# Changes to a minibinder against an Opitutae SET domain methyltransferase

Target, a SET domain-containing protein-lysine N-methyltransferase from Opitutae (possibly one domain of it): MGSEWVRRGRSRIHGGGLYARKPIPKGTRVIEYVGERITKAEALRREQRRLAAGGSVYVFELNARYDIDGDVPWNLARLINHSCEGNCETDIIRGHIWIIASRDIAAGEELSYDYGFDYAEWRNHPCRCGSPKCVGYIVHQKHRWRVRKILKAERAASARAIRQKNAGASAASARRTRCASRP

Starting binder, 68 residues: MKVYMLTRARHYKDSKGRERVRVNFSLLFLDENNRELLEIFEEFDLTEEEYEKFLEAAAELKKFLESQ

Predicted structure:
């Protein structure tokens, strides 16, 4: 279902995207995220199979019992990409998932929101949104410090491994030089 | 054999204001032709502390399964 506020276009972030057709005031209910209402178990099964097949997942949490599977062509909201500093937020109002402008949005600006994924599967969700707050992965902001800490430790371990390899190569080269100094 | 592990969690507060986590957990086992051999679904209702321990255990299980 379309919205007077948006137009479809190619994303600077990933694949397709939605753009503001005209200025959107803060607080506007821009577009609804729609789809099939499914149980948590069915949602997990669908997500598992789509990920195993290399596909994308469009499941959105609705309430304690149900999710919305937005993998349908008439759910244009599925085209809204993640950003760690999005210009939209989401809210569930009387059983409907709304994408809401979190600030004034200029005409032509790409819409985005923080998908807020749980920490559990953070490595599965690389992020290239370009935000200064981005840690390279889609994860709820309360967990970004954990991811940043892990990635810093991994970089440090890689740097140590490279230095040890280079030090070993230098030591081996020095030994060869001593042996070859009287050809 | 291919093994896929997926965890989904909903963080909430119970009626007494205590932090809880509703976890849906899945293991999917496929043969080399992507035919389903086994699918395991489990649901847990955990404290935040128990959820952290669950994630540690799940990570170790994933490492073991991927090393096969």
């Amino acid at each position: 279902m379309g919205s007077e506020w948006v137009r479809r276009g190619r994303s600077r972030i990933h694949g397709g995207g939605l753009y503001a057709r005209k200025p959107i005031p803060k607080g506007t209910r821009v577009i609804e995220y729609v789809g099939e209402r499914i149980t948590k178990a069915e949602a997990l099964r669908r997500e598992q199979r789509r990920l195993a097949a290399g596909g994308s997942v469009y499941v959105f949490e609705l309430n304690a019992r149900y999710d919305i599977d937005g993998d349908v062509p008439w759910n244009l909201a599925r085209l809204i990409n993640h950003s760690c500093e999005g210009n939209c937020e989401t809210d569930i109002i009387r059983g409907h998932i709304w994408i809401i402008a979190s600030r004034d949005i200029a005409a032509g600006e790409e819409l985005s929101y923080d998908y807020g994924f749980d920490y559990a599967e953070w490595r599965n969700h690389p992020c290239r949104c370009g935000s200064p707050k981005c840690v390279g992965y889609i994860v709820h902001q309360k967990h970004r410090w954990r991811v940043r800490k892990i990635l810093k430790a991994e970089r440090a371990a890689s740097a140590r491994a490279i230095r040890q390899k280079n030090a070993g190569a230098s030591a081996a080269s020095a030994r060869r030089t001593r042996c070859a100094s009287r050809p | 054999m291919k093994v896929y592990m997926l965890t989904r969690a909903r963080h909430y507060k119970d009626s007494k204001g205590r932090e809880r986590v509703r976890v849906n957990f899945s293991l999917l086992f496929l043969d080399e032709n992507n035919r389903e051999l086994l699918e395991i679904f489990e649901e847990f209702d955990l404290t935040e502390e128990e959820y952290e321990k669950f994630l540690e255990a799940a990570a170790e299980l994933k490492k073991f399964l991927e090393s096969q």

The site included a target helical face running from Lys40 to Ala52, nearby Glu61 and Ala64, the Asp118–Glu121 loop and Arg146. The binder met it mainly with three strands and a helix. All structures and binding effects here, however plausible, were computed rather than measured.

## Design 1: p.Thr7Val and p.His11Thr

Together, p.Thr7Val and p.His11Thr severely compromised predicted affinity. In the starting binder's first strand, Thr7 lay against target Ala120 and made a backbone hydrogen bond to Glu121, while His11 hydrogen-bonded to Asp118. The variant could not be placed reliably, and neither change could be blamed individually.

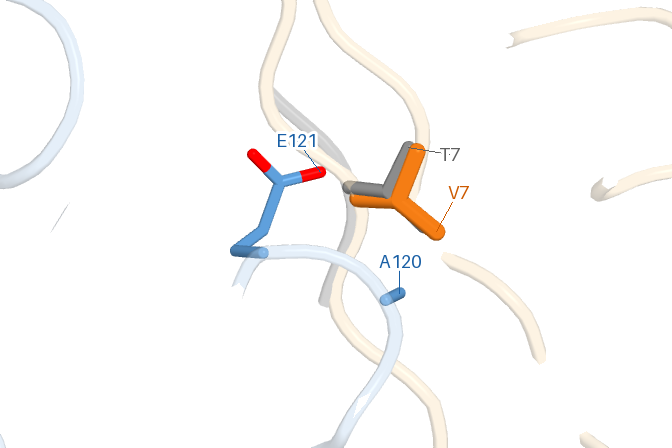
The p.Thr7Val change near target Ala120 and Glu121, with the old side chain gray, the new one orange and target residues blue. Each close-up shows one of several predicted models, with close polar atoms joined by dashes; only those that persist from model to model count as bonds in the text.

## Design 2: p.Thr7Asn

Introducing p.Thr7Asn alone sharply lowered predicted affinity, again leaving the binding position uncertain. Asparagine is polar but lacks threonine's strand-favoring branch. Since the valine design also lost out, both branch and hydroxyl may have mattered beside the target loop.

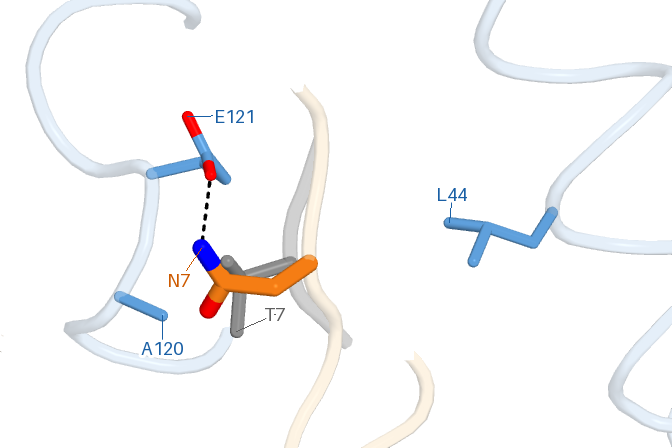
The p.Thr7Asn change with target Leu44, Ala120 and Glu121.

## Design 3: p.Leu6Arg

Under p.Leu6Arg, the modelled interface became far weaker. Binder Leu6, in the first strand, had nestled against target Leu44, Glu47, Gln48 and Glu121. No dependable arrangement emerged with arginine, suggesting that a long, charged side chain fitted poorly despite the nearby glutamates.

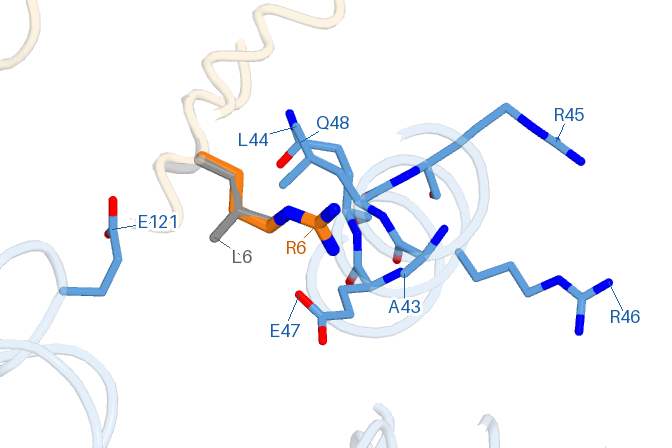
The p.Leu6Arg variant laid onto the earlier pose, near target Leu44, Glu47, Gln48 and Glu121.

## Design 4: p.Arg8His

The p.Arg8His variant showed a large loss in predicted affinity. Binder Arg8 had rested on target Leu44 and formed a salt bridge with Glu47. Shorter, mostly neutral histidine probably could not replace that pairing, though no trustworthy complex was available to confirm it.

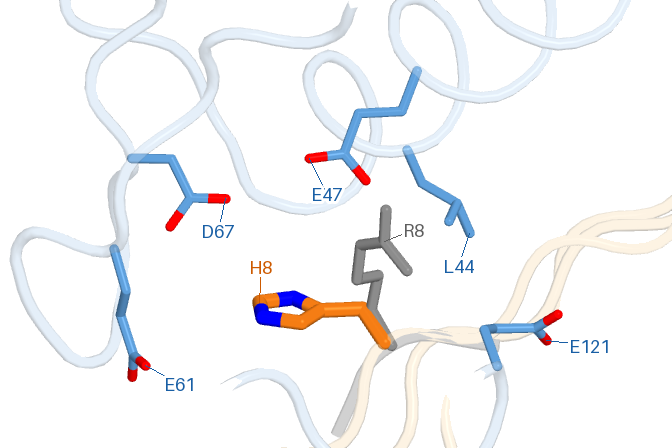
The p.Arg8His variant laid onto the earlier pose, near target Leu44, Glu47 and Asp67.

## Design 5: p.Tyr51Phe

With p.Tyr51Phe, predicted binding was about as strong as in the best design so far, still the starting sequence. Removing the hydroxyl from this binder helix residue cost a hydrogen bond to target Asp118. The ring instead met Tyr119, as did binder Leu55, perhaps compensating. The change was not kept.

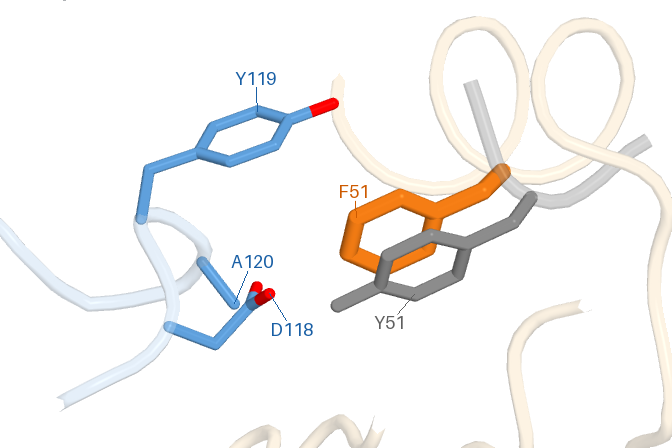
The p.Tyr51Phe change with target Asp118, Tyr119 and Ala120.

## Design 6: p.Glu39Asn and p.Phe41Tyr

Introduced into the binder's third strand, p.Glu39Asn and p.Phe41Tyr improved predicted affinity. Asn39 gave up glutamate's salt bridge with target Arg49 and only grazed Arg45. Tyr41 retained phenylalanine's contact with target Leu44 and also reached Ala41. Wider coverage of the helix may have outweighed the lost charge pair, but neither change was tested alone. Both were carried forward.

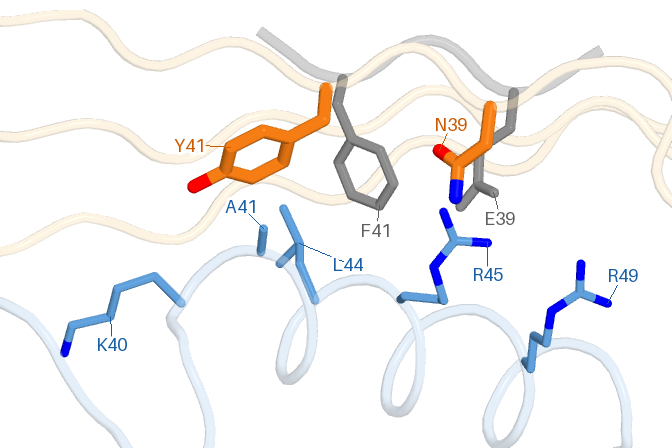
The p.Glu39Asn and p.Phe41Tyr changes with target Ala41, Leu44, Arg45 and Arg49.

## Design 7: p.Met5Gln

Introducing p.Met5Gln left predicted affinity essentially unchanged. Both side chains at this first-strand position merely brushed target Gln48 and Glu121, so their chemistry probably mattered little to the interface. Met5 stayed.

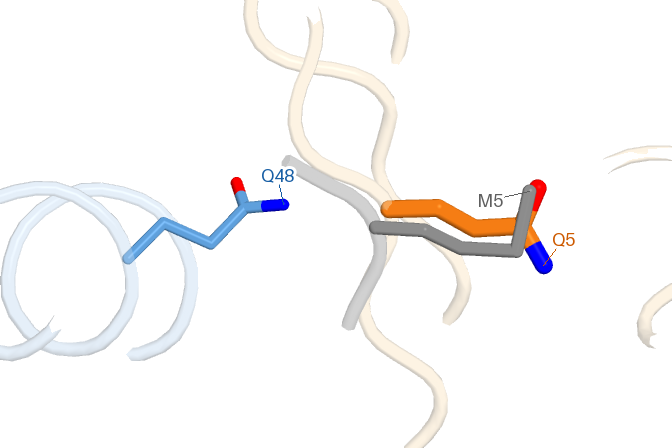
The p.Met5Gln change beside target Gln48.

## Design 8: p.Glu52Asp

Under p.Glu52Asp, the modelled interface became neither stronger nor weaker. The shorter acid on the binder helix preserved the salt bridge with target Arg146 and added a hydrogen bond to Tyr119, while binder Glu36 lost its pairing with Arg49. Either acid seemed adequate, and Glu52 was retained.

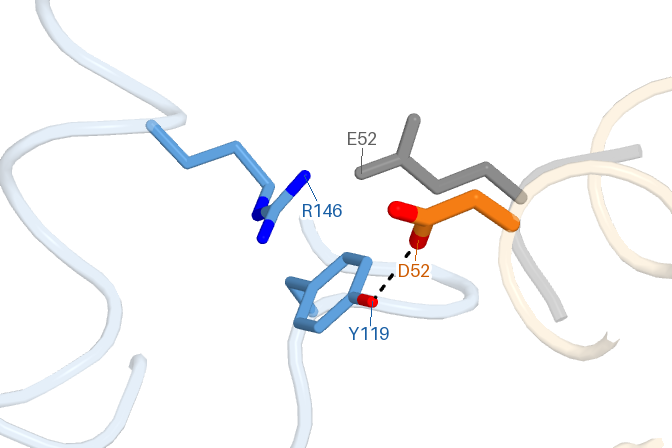
The p.Glu52Asp change with target Tyr119 and Arg146.

## Design 9: p.Arg8Leu

The p.Arg8Leu variant lost predicted affinity against the best design so far. Leucine still touched target Leu44 but could not form the salt bridge with Glu47. Together with the histidine result, this suggested that binder position 8 needed a long, positive side chain.

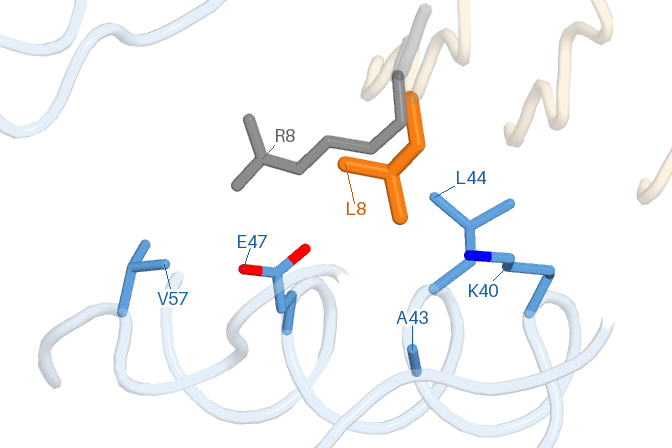
The p.Arg8Leu change with target Leu44 and Glu47.

## Design 10: p.Leu28His

With p.Leu28His, predicted binding was stronger than in the best design so far. In the binder's second strand, leucine had contacted target Gln48; histidine lay against both Gln48 and Arg45. A flat, polar ring plausibly suited these exposed side chains. The change was kept, although binder Tyr4 and Ser26 lost backbone hydrogen bonds involving Gln48.

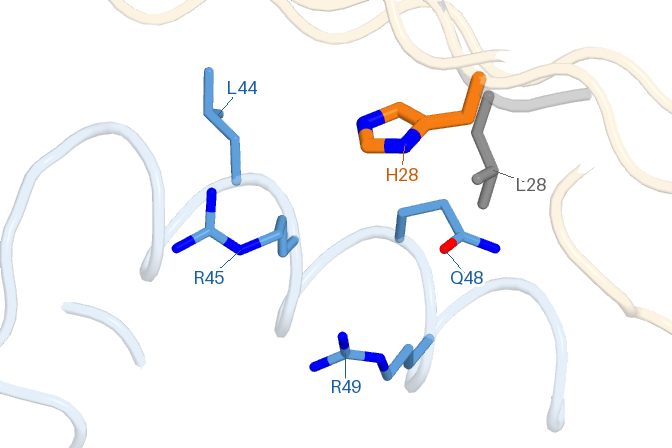
The p.Leu28His change with target Leu44, Arg45, Gln48 and Arg49.

## Design 11: p.Asn24Tyr and p.Asn39Phe

Added together, p.Asn24Tyr and p.Asn39Phe improved predicted affinity. In the second strand, Tyr24 kept asparagine's contact with target Lys40 and added a hydrogen bond to the Ala64 backbone. Phe39 covered target Ala41 and Arg45, where asparagine had made no lasting contact. Binder Arg8 also gained a salt bridge with Asp67, and Glu36 with Arg45.

The larger rings probably reached surface that asparagine could not, though their separate contributions were unknown. This became the best design so far.

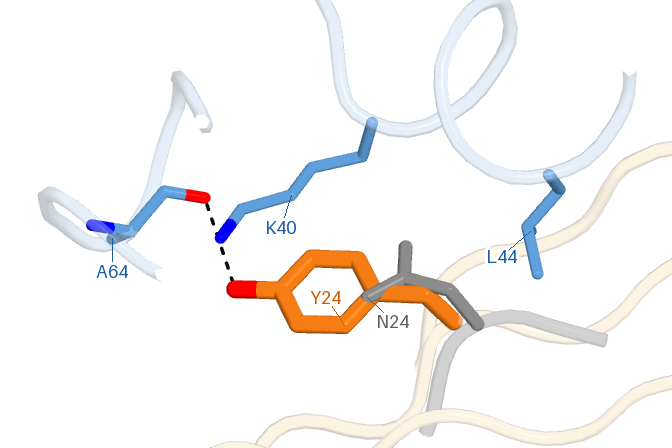
The p.Asn24Tyr change with target Lys40, Leu44 and Ala64.

## Design 12: p.His11Gln

Introducing p.His11Gln kept predicted affinity about level. Histidine's hydrogen bond to target Asp118 gave way to glancing contacts with Asp118 and Lys142, suggesting that the bond was dispensable. His11 remained.

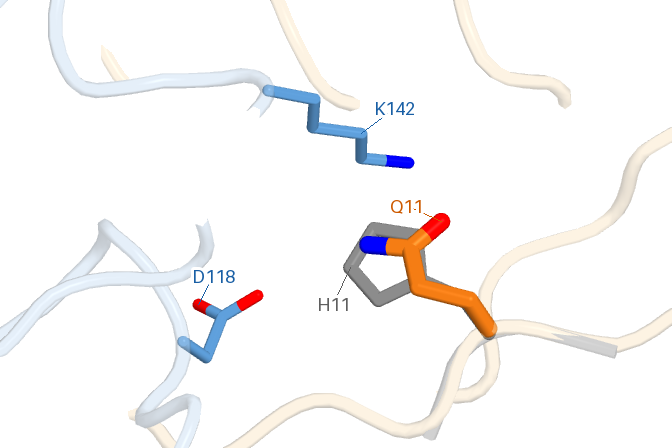
The p.His11Gln change with target Asp118 and Lys142.

## Design 13: p.Leu6Asp

Under p.Leu6Asp, the modelled interface became much weaker. Aspartate still touched target Leu44, but lost leucine's packing against Glu47 and Gln48 and brought negative charge close to Glu47 and Glu121. Repulsion probably compounded the lost packing; neither charge had suited this position.

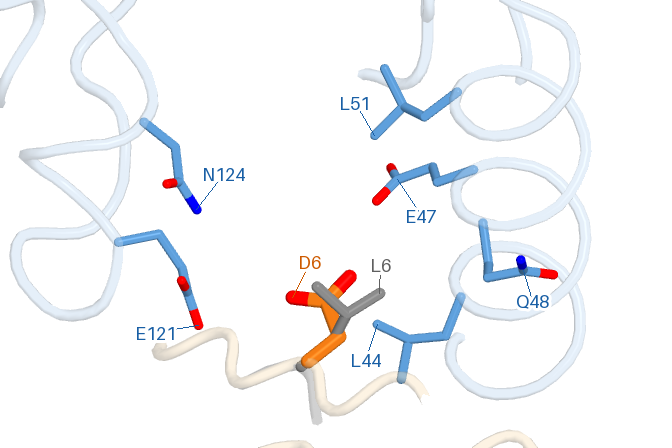
The p.Leu6Asp change with target Leu44, Glu47, Gln48 and Glu121.

## Design 14: p.Ser26Leu

The p.Ser26Leu variant showed a loss in predicted affinity. Serine, in the second strand, had sat against target Leu44; leucine reached Arg45 as well. However, binder Phe39 lost contact with Ala41, and Lys62 lost its salt bridge with Glu121. The extra bulk may have displaced neighbors, though the contacts did not settle this.

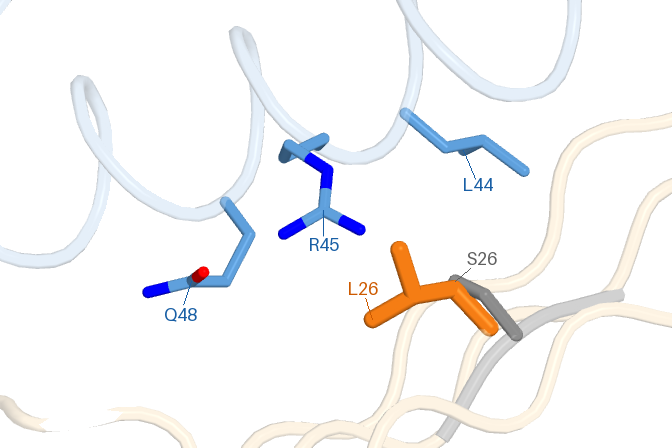
The p.Ser26Leu change with target Leu44, Arg45 and Gln48.

## Design 15: p.Leu6Thr and p.Tyr41Met

With p.Leu6Thr and p.Tyr41Met, predicted binding was weaker than in the best design so far. Thr6 retained target Leu44 and Glu47 but lost Gln48, while Met41 preserved tyrosine's contacts with Lys40, Ala41 and Leu44. Reduced packing at binder position 6 was a plausible cause, but methionine could also have contributed.

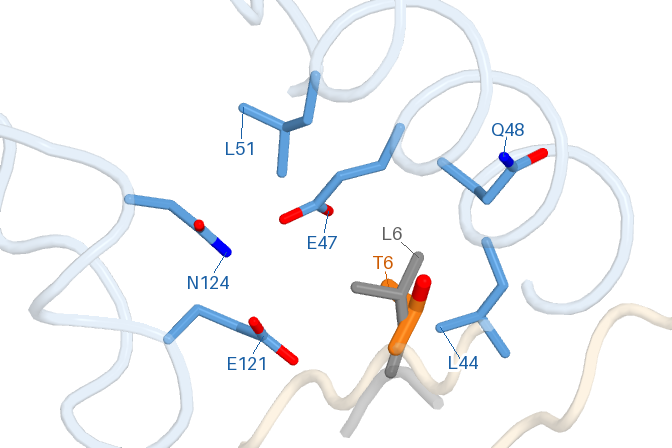
The p.Leu6Thr change with target Leu44, Glu47 and Gln48.

## Design 16: p.Tyr41Trp and p.Tyr51Leu

Combined, p.Tyr41Trp and p.Tyr51Leu greatly compromised predicted affinity. Binder Tyr41 had covered target Lys40, Ala41 and Leu44, and Tyr51 had hydrogen-bonded to Asp118. The new complex was too uncertain to interpret. Tryptophan's bulk, the missing ring at position 51, or both could have been responsible.

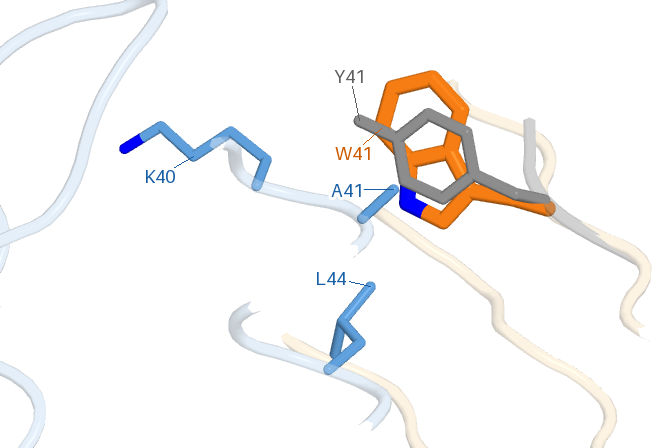
The p.Tyr41Trp change, with the variant laid onto the earlier pose, near target Lys40, Ala41 and Leu44.

## Final design and target preferences

Design 11 was best overall, carrying p.Asn24Tyr, p.Leu28His, p.Glu39Phe and p.Phe41Tyr. Its interface was modelled confidently, and its predicted binding far exceeded that of the starting binder.

Final sequence: MKVYMLTRARHYKDSKGRERVRVYFSLHFLDENNRELLFIYEEFDLTEEEYEKFLEAAAELKKFLESQ

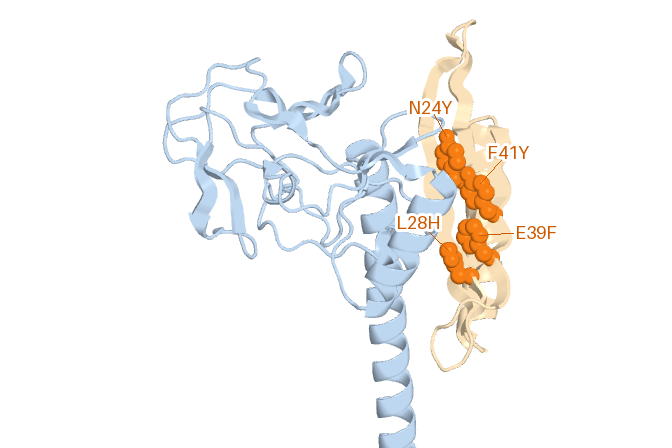
The final complex, with the target pale blue, the binder pale orange and side chains differing from the start as orange spheres.

The predictions favored a first strand carrying hydrophobic Leu6 against target Leu44, Thr7 beside the Ala120–Glu121 loop, and long, positive Arg8 within reach of Glu47 or Asp67. They also favored rings along the target helix from Lys40 to Gln48: binder Tyr24, His28, Phe39 and Tyr41, around a small Ser26. Of these rings, only His28 was introduced alone.

Binder positions 5 and 11 tolerated glutamine, position 51 either tyrosine or phenylalanine, and position 52 either acid. The predictions argued against charge at position 6, asparagine at 7, shorter neutral residues at 8, added bulk at 26, and tryptophan at 41 combined with leucine at 51.